Biochemist: The target is a DUF3828 domain-containing protein from Sulfurimonas: MTKYFIFYIFFSLTIFASEVDNKPFRELVVSYNHGVLLAAKKKKFDHLQEYLTQEIYFKTWIWLESYQDNYLFMDALLLGIKFGEFNQDGITATLDTHEKWKYRYIDIFRKKVSSEPVKTDYDMRYFFIQLEDGTWKINHIKIIKEVNTPIEDK

The starting design is a 67-residue minibinder: MRELVERLKAARTREEKDEVSAEILEEAGLSGFVPKGEHTKPLALSMARHIAALYEAQQAAREEEEQ

Predicted starting complex, target first:
């Protein structure tokens, strides 16, 4: 009887652990998006390595640096984010979002708006991988759907 | 990558620059990378130039170490 009770407790603990909610992944997505806005504003990128694997960090860094090379400031605002489907399979996971953003680009040299402001609706899928030390990072980001709507009142 | 970087330096027309930029991005694994907020085509050339600069810096460091 004691052997089956110990086995049942161990099995129950394993099931409970596998049902941990997706809060850490939601926090990674929020932190990543705030980190991108900070990087665009402050020209400081190192903090993104905390959220991103080296490969996706490199791609993100090159992209953000390219605005500086074109004398453009990405003036963006995250208006809202809603979390959708989450899946985890071993050391990989995915999390879907619906995001609303506001974008405009400012010509740094001329100090004036370079593009008409848009509101962008995204359906996103974030891909995560667990490193050897047990930490999770974003490994890939996919835009499933993007709808841009001009903003007439600024 | 060396040949692509030399082609980028030699490119004169918009078509030449766009073609070699796409090849550089593909070799660097950035083909099809579409970050949120991307709105313009000029970034492909700018990203390719960053990659080319990093490649040249890596080659200079390797040559210095081998000497």
């Amino acid at each position: 009887m004691t052997k089956y009770f110990i086995f049942y407790i161990f099995f129950s603990l394993t099931i409970f652990a596998s049902e941990v909610d997706n809060k850490p992944f939601r926090e990674l997505v929020v932190s990543y998006n705030h980190g991108v806005l900070l990087a665009a504003k402050k020209k400081k990128f190192d903090h993104l390595q905390e959220y991103l694997t080296q490969e996706i960090y490199f791609k993100t860094w090159i992209w953000l640096e390219s605005y500086q090379d074109n004398y453009l400031f990405m003036d963006a605002l995250l208006l809202g984010i809603k979390f959708g489907e989450f899946n985890q399979d071993g050391i990989t996971a995915t999390l879907d979002t619906h995001e609303k953003w506001k974008y405009r680009y400012i010509d740094i040299f001329r100090k004036k708006v370079s593009s008409e402001p848009v509101k962008t609706d995204y359906d996103m899928r974030y891909f995560f991988i667990q490193l050897e030390d047990g930490t999770w990072k974003i490994n890939h980001i996919k835009i499933i759907k993007e709808v841009n709507t001009p903003i007439e009142d600024k | 990558m060396r040949e692509l970087v030399e082609r980028l330096k030699a490119a004169r027309t918009r078509e030449e620059k766009d073609e070699v930029s796409a090849e550089i991005l593909e070799e660097a694994g950035l083909s099809g990378f579409v970050p949120k907020g991307e709105h313009t085509k000029p970034l492909a050339l700018s990203m390719a130039r960053h990659i080319a600069a990093l490649y040249e810096a890596q080659q200079a460091a390797r040559e210095e170490e081998e000497q």

Where do they meet?

Structural biologist: Every structure and binding outcome here is computed, not measured. The site spans a helical stretch of the target, Ile56 to Asn70, and nearby strands carrying Tyr105, Tyr122 and Ile143. A binder loop lays Leu30, Phe33 and Pro35 against target Lys59 and Trp63, then reaches the strands. The binder's third helix sets Leu43, Met47, His50 and Leu54 along the helical stretch. This design is our baseline until a mutant beats it.

Biochemist: Does the mutant with Leu30Ile, Phe33Gln, Gly37Asp and Leu43Trp sacrifice binding strength?

Structural biologist: Yes, predicted strength falls, so the baseline stays. No reliable pose emerges. Trading Phe33 for a polar amide may cost its packing against target Lys59 and Trp63, but the changes can't be separated.

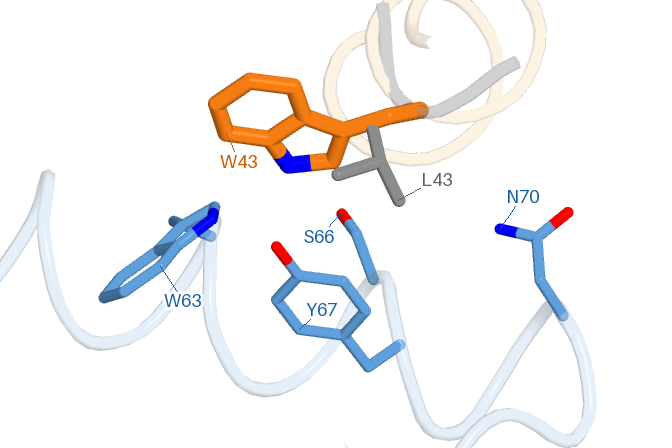
Leu43Trp, overlaid on the baseline pose near target Trp63, Ser66, Tyr67 and Asn70, with the old side chain gray, the new one orange and target residues blue. These views use one predicted model apiece and draw its polar contacts as dashes; some don't hold up in repeat predictions, and the text doesn't count them.

Biochemist: Would Lys36Leu leave the binder binding any differently?

Structural biologist: Essentially no differently, by prediction, so we keep lysine. It forms a salt bridge with target Glu99 and hydrogen bonds to Asn33 and Tyr126, whereas leucine only grazes Glu146. But the pose shifts: binder Gly32 pairs backbones with target Ile143, and binder Phe33 gains target Ile56 and Thr60, which may compensate.

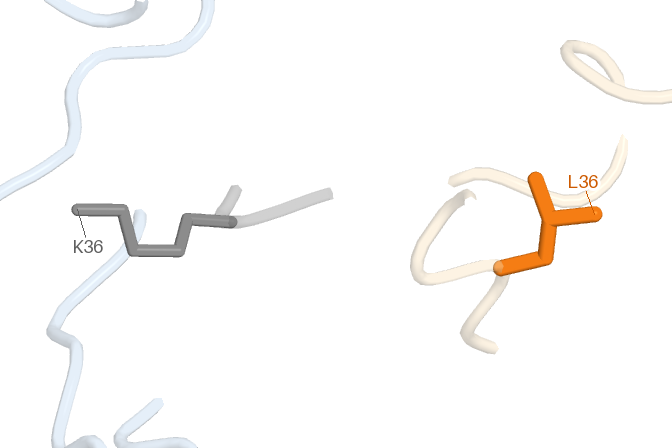
Lys36Leu, with the old binder overlaid on the new pose and no target residue near enough to draw.

Biochemist: Tighter or looser after Leu30Glu, Phe33Gln, Gly37Ile and Glu38Leu?

Structural biologist: Looser, in the model, and none is kept. The placement is too uncertain to read new contacts. Two greasy side chains that lay against target Lys59 turn polar, and Gly37, whose backbone bonded to target Tyr105 and Tyr122, gains bulk. Either could contribute.

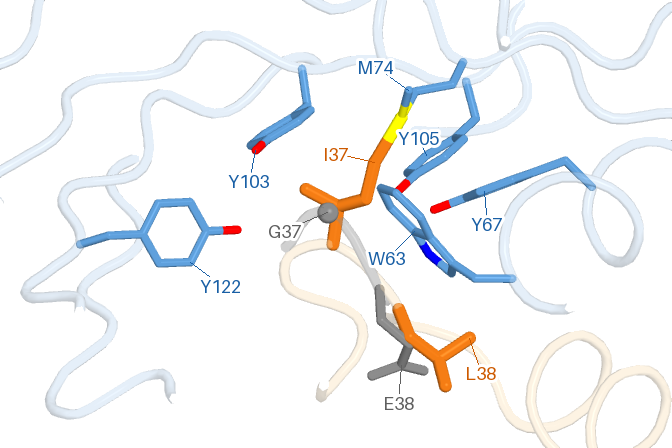
Gly37Ile and Glu38Leu, with target Trp63, Tyr67, Tyr105 and Tyr122.

Biochemist: Is Gly32Ser expected to increase affinity?

Structural biologist: No, no real change is expected, and the baseline stands. Neither residue holds a steady contact in this loop position. Binder Phe33 gains target Thr60, while binder Met47 loses its backbone hydrogen bond to target Ser66.

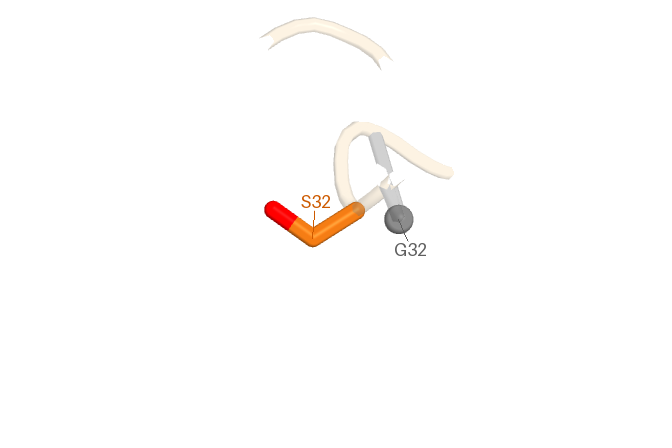
Gly32Ser, with no target residue within drawing range.

Biochemist: Are Glu38Gln, Thr40Ser, Leu43Phe and Met47Ser bad news for binding?

Structural biologist: No, good news: predicted binding rises, making this the baseline. Phe43 keeps leucine's contacts with target Ser66 and Tyr67 and extends to Asn70 and Leu72, as a broad ring can. In the loop, Ser40 makes backbone hydrogen bonds to target Trp63 and Tyr67, and Gln38 meets target Val118. Ser47 gives up most of methionine's packing. The credit belongs to the set.

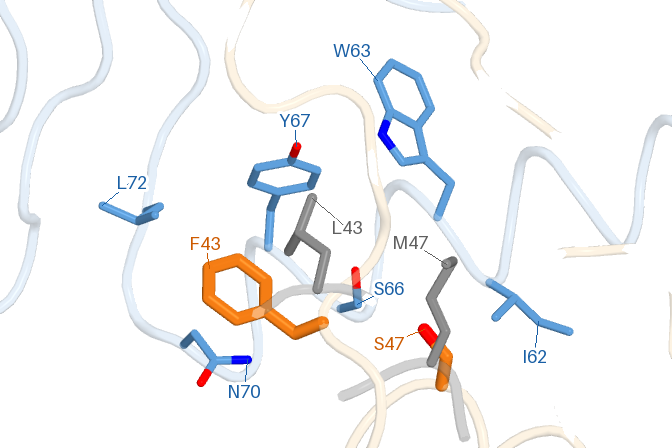
Leu43Phe and Met47Ser, with target Ile62, Trp63, Ser66, Tyr67, Asn70 and Leu72.

Biochemist: What's the likely effect of Pro42Ser?

Structural biologist: Likely a large loss in binding, so proline stays. It sits early in the third helix against target Trp63, and with serine the model finds no convincing pose. Proline's ring may provide both a nonpolar surface for the tryptophan and a rigid start to the helix.

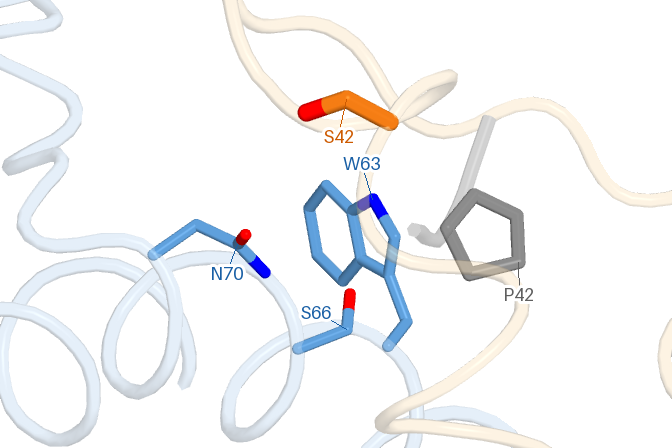
Pro42Ser, overlaid on the baseline pose near target Trp63, Ser66 and Asn70.

Biochemist: Do Leu30Tyr, Gly37Trp, Gln38Val and Phe43Thr sacrifice binding strength?

Structural biologist: Yes, predicted strength drops sharply, the pose is unresolved, and we discard them. Threonine is probably too small to cover Phe43's patch around target Tyr67, and tryptophan might crowd the loop where Gly37 approaches target Tyr122.

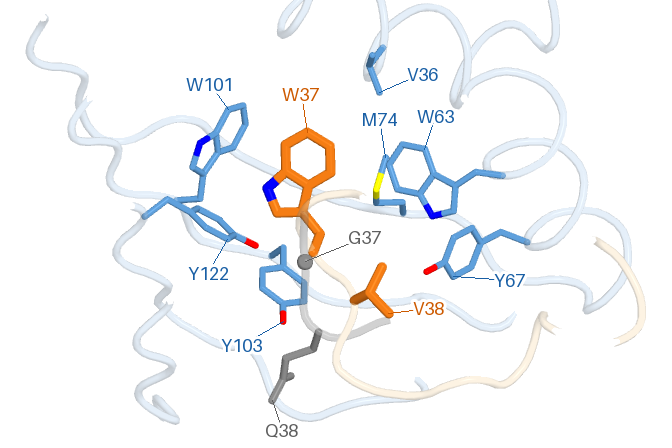
Gly37Trp and Gln38Val, with target Trp63, Tyr67, Trp101, Tyr103 and Tyr122.

Biochemist: Would Leu30Ile, Gln38Glu, Pro42Trp and Leu54Phe make it bind any differently?

Structural biologist: Yes, much more weakly by prediction, so the baseline holds. There is no dependable pose to inspect. Losing Pro42 is a suspect, since replacing it alone was costly, though the packing of binder Leu54 on target Trp61 may be disturbed too.

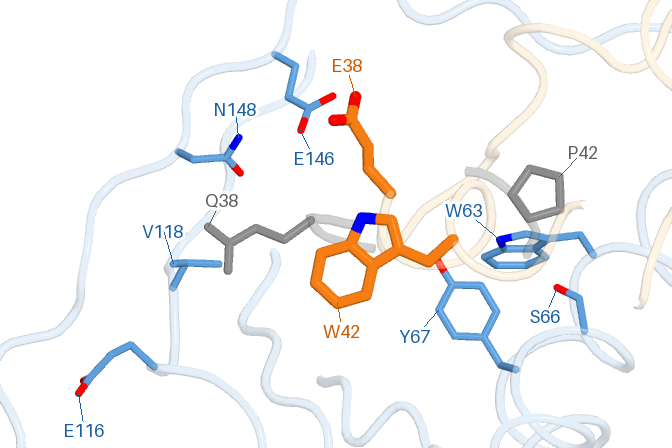
Gln38Glu and Pro42Trp, overlaid on the baseline pose near target Trp63, Tyr67, Val118 and Glu146.

Biochemist: Tighter or looser after Leu30Phe?

Structural biologist: Tighter, as modelled, and it becomes the baseline. Both loop residues lie against target Lys59 and Ile62, but the ring probably covers the isoleucine and the lysine's hydrocarbon stem better. Binder Gln38 also gains target Tyr105. Binder Ser40 loses its backbone hydrogen bonds, so those seem dispensable.

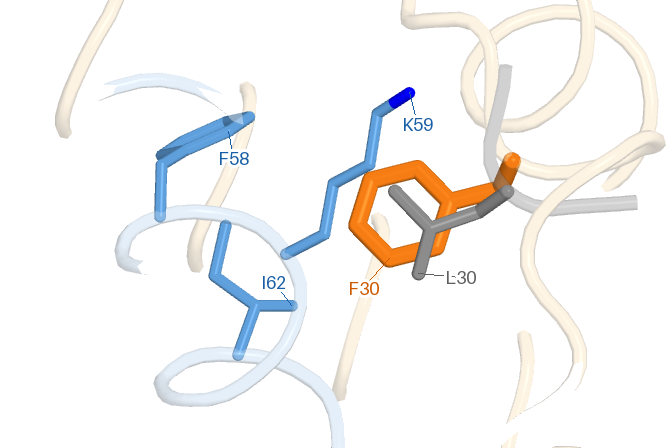
Leu30Phe, with target Phe58, Lys59 and Ile62.

Biochemist: Are Gly29Asp, Lys36Glu, Ser47Thr and His50Gln expected to increase affinity?

Structural biologist: No, a large decrease is expected, with no trustworthy pose, so none carries forward. Glu36 could repel target Glu99, which would be harsher than simply removing the salt bridge, as leucine did. Also at risk are the hydrogen bonds from binder His50 to target Asp69 and from the Gly29 backbone to target Lys59.

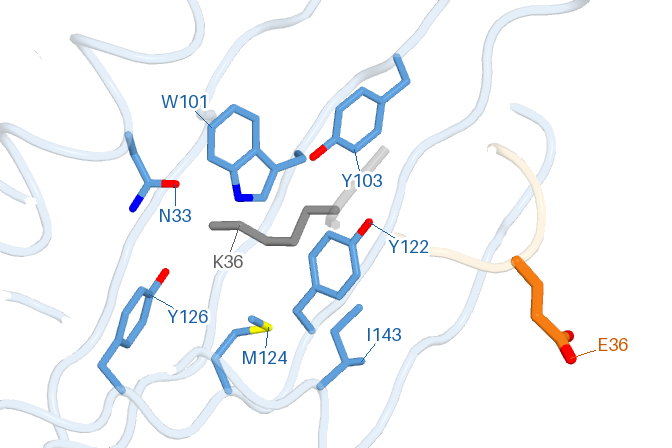
Lys36Glu, overlaid on the baseline pose near target Asn33, Tyr122, Met124, Tyr126 and Ile143.

Biochemist: Is combining Gly32Ser, His39Leu, Ser47Met and Gln59Glu bad news for binding?

Structural biologist: No, predicted binding improves, and this is the new baseline. The restored Met47 packs against target Ile62, which serine only brushed. The pose shifts: binder Ser32 pairs backbones with target Ile143, binder Phe33 reaches target Ile56 and Ile141, and binder Val34 meets target Trp63, while binder Lys36 leaves target Glu99. The binder's Leu39 and Glu59 make no steady contact. Gly32Ser alone was neutral earlier, so any benefit from it seems to depend on context.

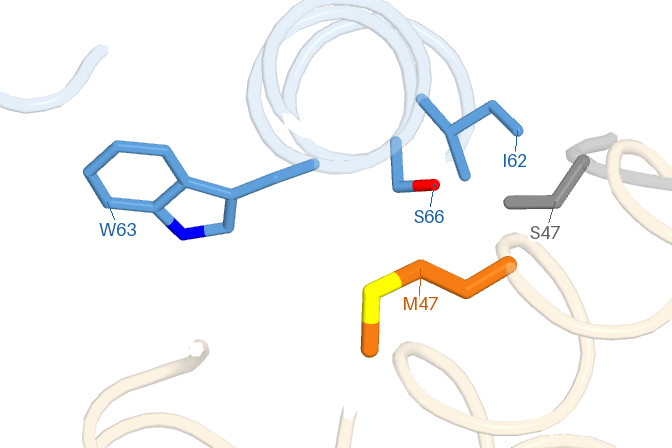
Ser47Met, with target Ile62, Trp63 and Ser66.

Biochemist: What's the likely effect of Ala22Glu?

Structural biologist: Likely a large loss in binding, so we keep alanine. Neither residue steadily touches the target from this spot in the second helix. Yet binder Ser32 loses its pairing with target Ile143, and binder Val34 leaves target Trp63, while binder Lys36 returns to target Glu99. A larger, charged side chain may unsettle the loop from within the binder.

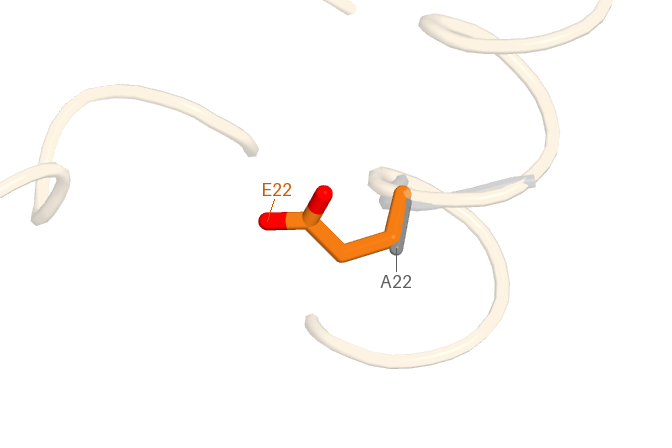
Ala22Glu, with the old binder overlaid on the new pose and no target residue near enough to draw.

Biochemist: Does Ala28Leu sacrifice binding strength?

Structural biologist: Yes, a great deal by prediction, and it is dropped. This second-helix position keeps its backbone hydrogen bond to target Lys59. Farther away, binder Gly37 and Met47 lose theirs to target Glu146 and Ser66. The local contacts don't explain so large a loss.

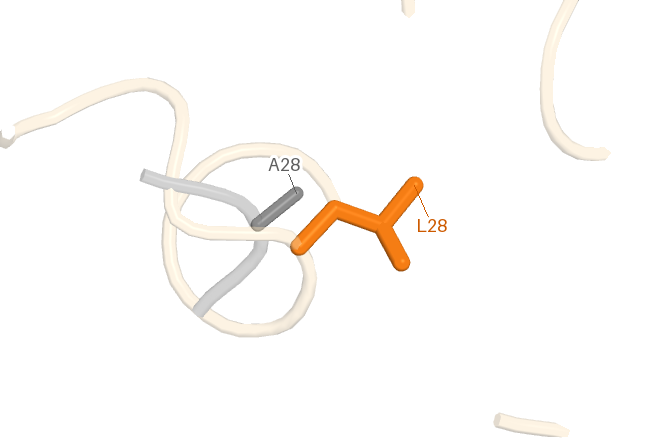
Ala28Leu, with no target residue within drawing range.

Biochemist: Would Gly29Pro, Phe30Val, Gln38Asn and Ser46Ala alter how it binds?

Structural biologist: Yes, it is predicted to bind far more weakly, with no clear pose, so the baseline remains. Valine gives up the ring against target Lys59 and Ile62, and alanine lacks Ser46's hydroxyl for bonding to target Asn70. The shorter Asn38 may miss target Tyr67 and Tyr105, and proline constrains the loop. Any of these might matter.

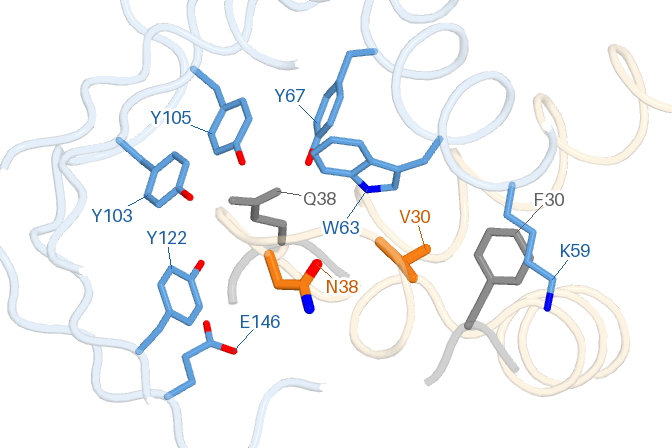
Gln38Asn and Phe30Val, with target Lys59, Trp63, Tyr67 and Tyr105.

Biochemist: Tighter or looser after Gly37Ser, Pro42His, Phe43Asp and Ser46Asp?

Structural biologist: Much looser, the model says, and we keep none. It can't place this mutant with confidence. Plausibly, Asp43 is a poor substitute for a ring against target Trp63 and Tyr67, and Asp46 brings negative charge beside target Asp69.

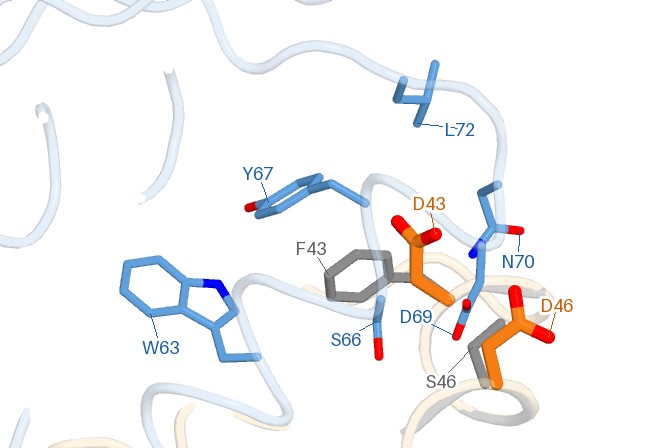
Phe43Asp and Ser46Asp, overlaid on the baseline pose near target Trp63, Ser66, Tyr67, Asp69 and Asn70.

Biochemist: Is Phe33Tyr expected to increase affinity?

Structural biologist: No, a steep decrease is expected, so phenylalanine stays. It nestles among target Ile56, Lys59, Thr60, Trp63 and Ile141. Tyrosine gains a hydrogen bond to Thr60 but loses Trp63 and Ile141, and binder Ser32 comes away from target Ile143. The hydroxyl seems to displace the ring from a largely nonpolar pocket, and binder Lys36 regaining target Glu99 doesn't make up for it.

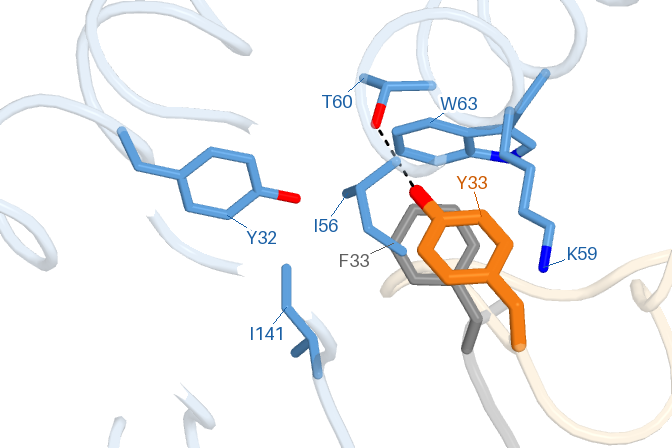
Phe33Tyr, with target Tyr32, Ile56, Lys59, Thr60, Trp63 and Ile141.

Biochemist: Is Ser31Leu bad news for binding?

Structural biologist: No, predicted binding rises, and it becomes the baseline. Neither serine nor leucine makes a steady target contact at this loop position, so the contacts leave the gain unexplained.

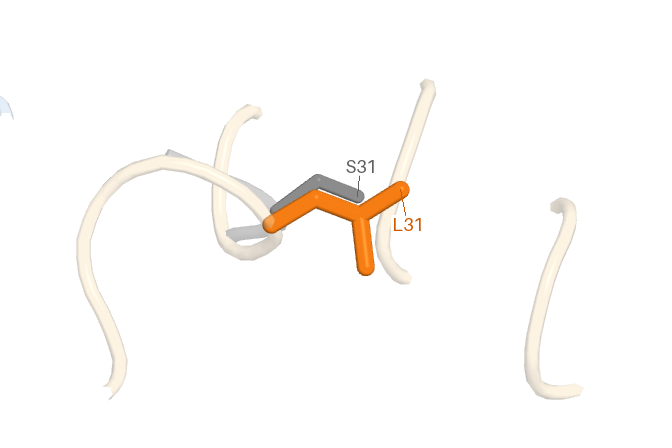
Ser31Leu, with no target residue within drawing range.

Biochemist: Which design is best overall?

Structural biologist: That one, with a confidently modelled interface and far better predicted binding than the start. It carries Leu30Phe, Ser31Leu, Gly32Ser, Glu38Gln, His39Leu, Thr40Ser, Leu43Phe and Gln59Glu: MRELVERLKAARTREEKDEVSAEILEEAGFLSFVPKGQLSKPFALSMARHIAALYEAQEAAREEEEQ

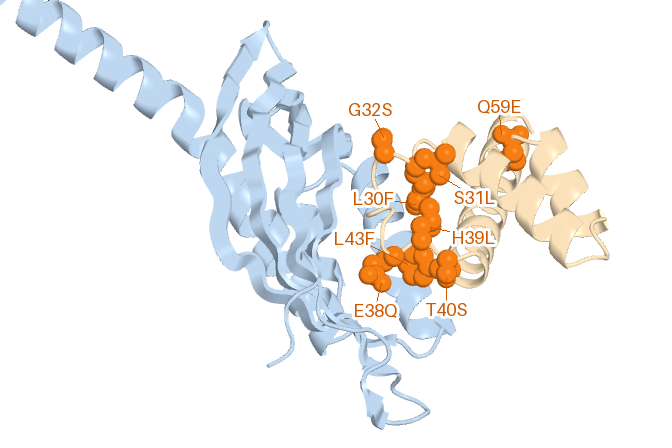
The whole final complex, with the target pale blue, the binder pale orange and side chains that differ from the start as orange spheres.

Biochemist: So what does this target want from a binder?

Structural biologist: The predictions favor nonpolar coverage of its helical face. In the binder's loop, that means Phe30 against target Lys59 and Ile62, and Phe33 in the pocket by target Ile56, Trp63 and Ile141, with Val34 and Pro35 also on that tryptophan. The loop's backbone supplies hydrogen bonds, from Ser32 to target Ile143 and Gly37 to target Glu146. Leucine is favored at binder position 31, for unclear reasons.

Along the third helix, they favor keeping Pro42. The best design also sets Phe43 against target Trp63 and Tyr67, Met47 and Ile51 against target Ile62, and Leu54 against target Phe58, while polar Ser46 and His50 bond to target Asn70 and Asp69. The evidence for these comes from contacts and grouped changes, so it is less direct.

The predictions argue against tyrosine at binder position 33, serine at 42, glutamate at 22 and leucine at 28. Replacing Gly37 or putting acids near target Asp69 and Glu99 also looks risky, though neither is tested alone. The salt bridge from binder Lys36 appears expendable, and is not worth preserving at the cost of the loop's packing and backbone pairing.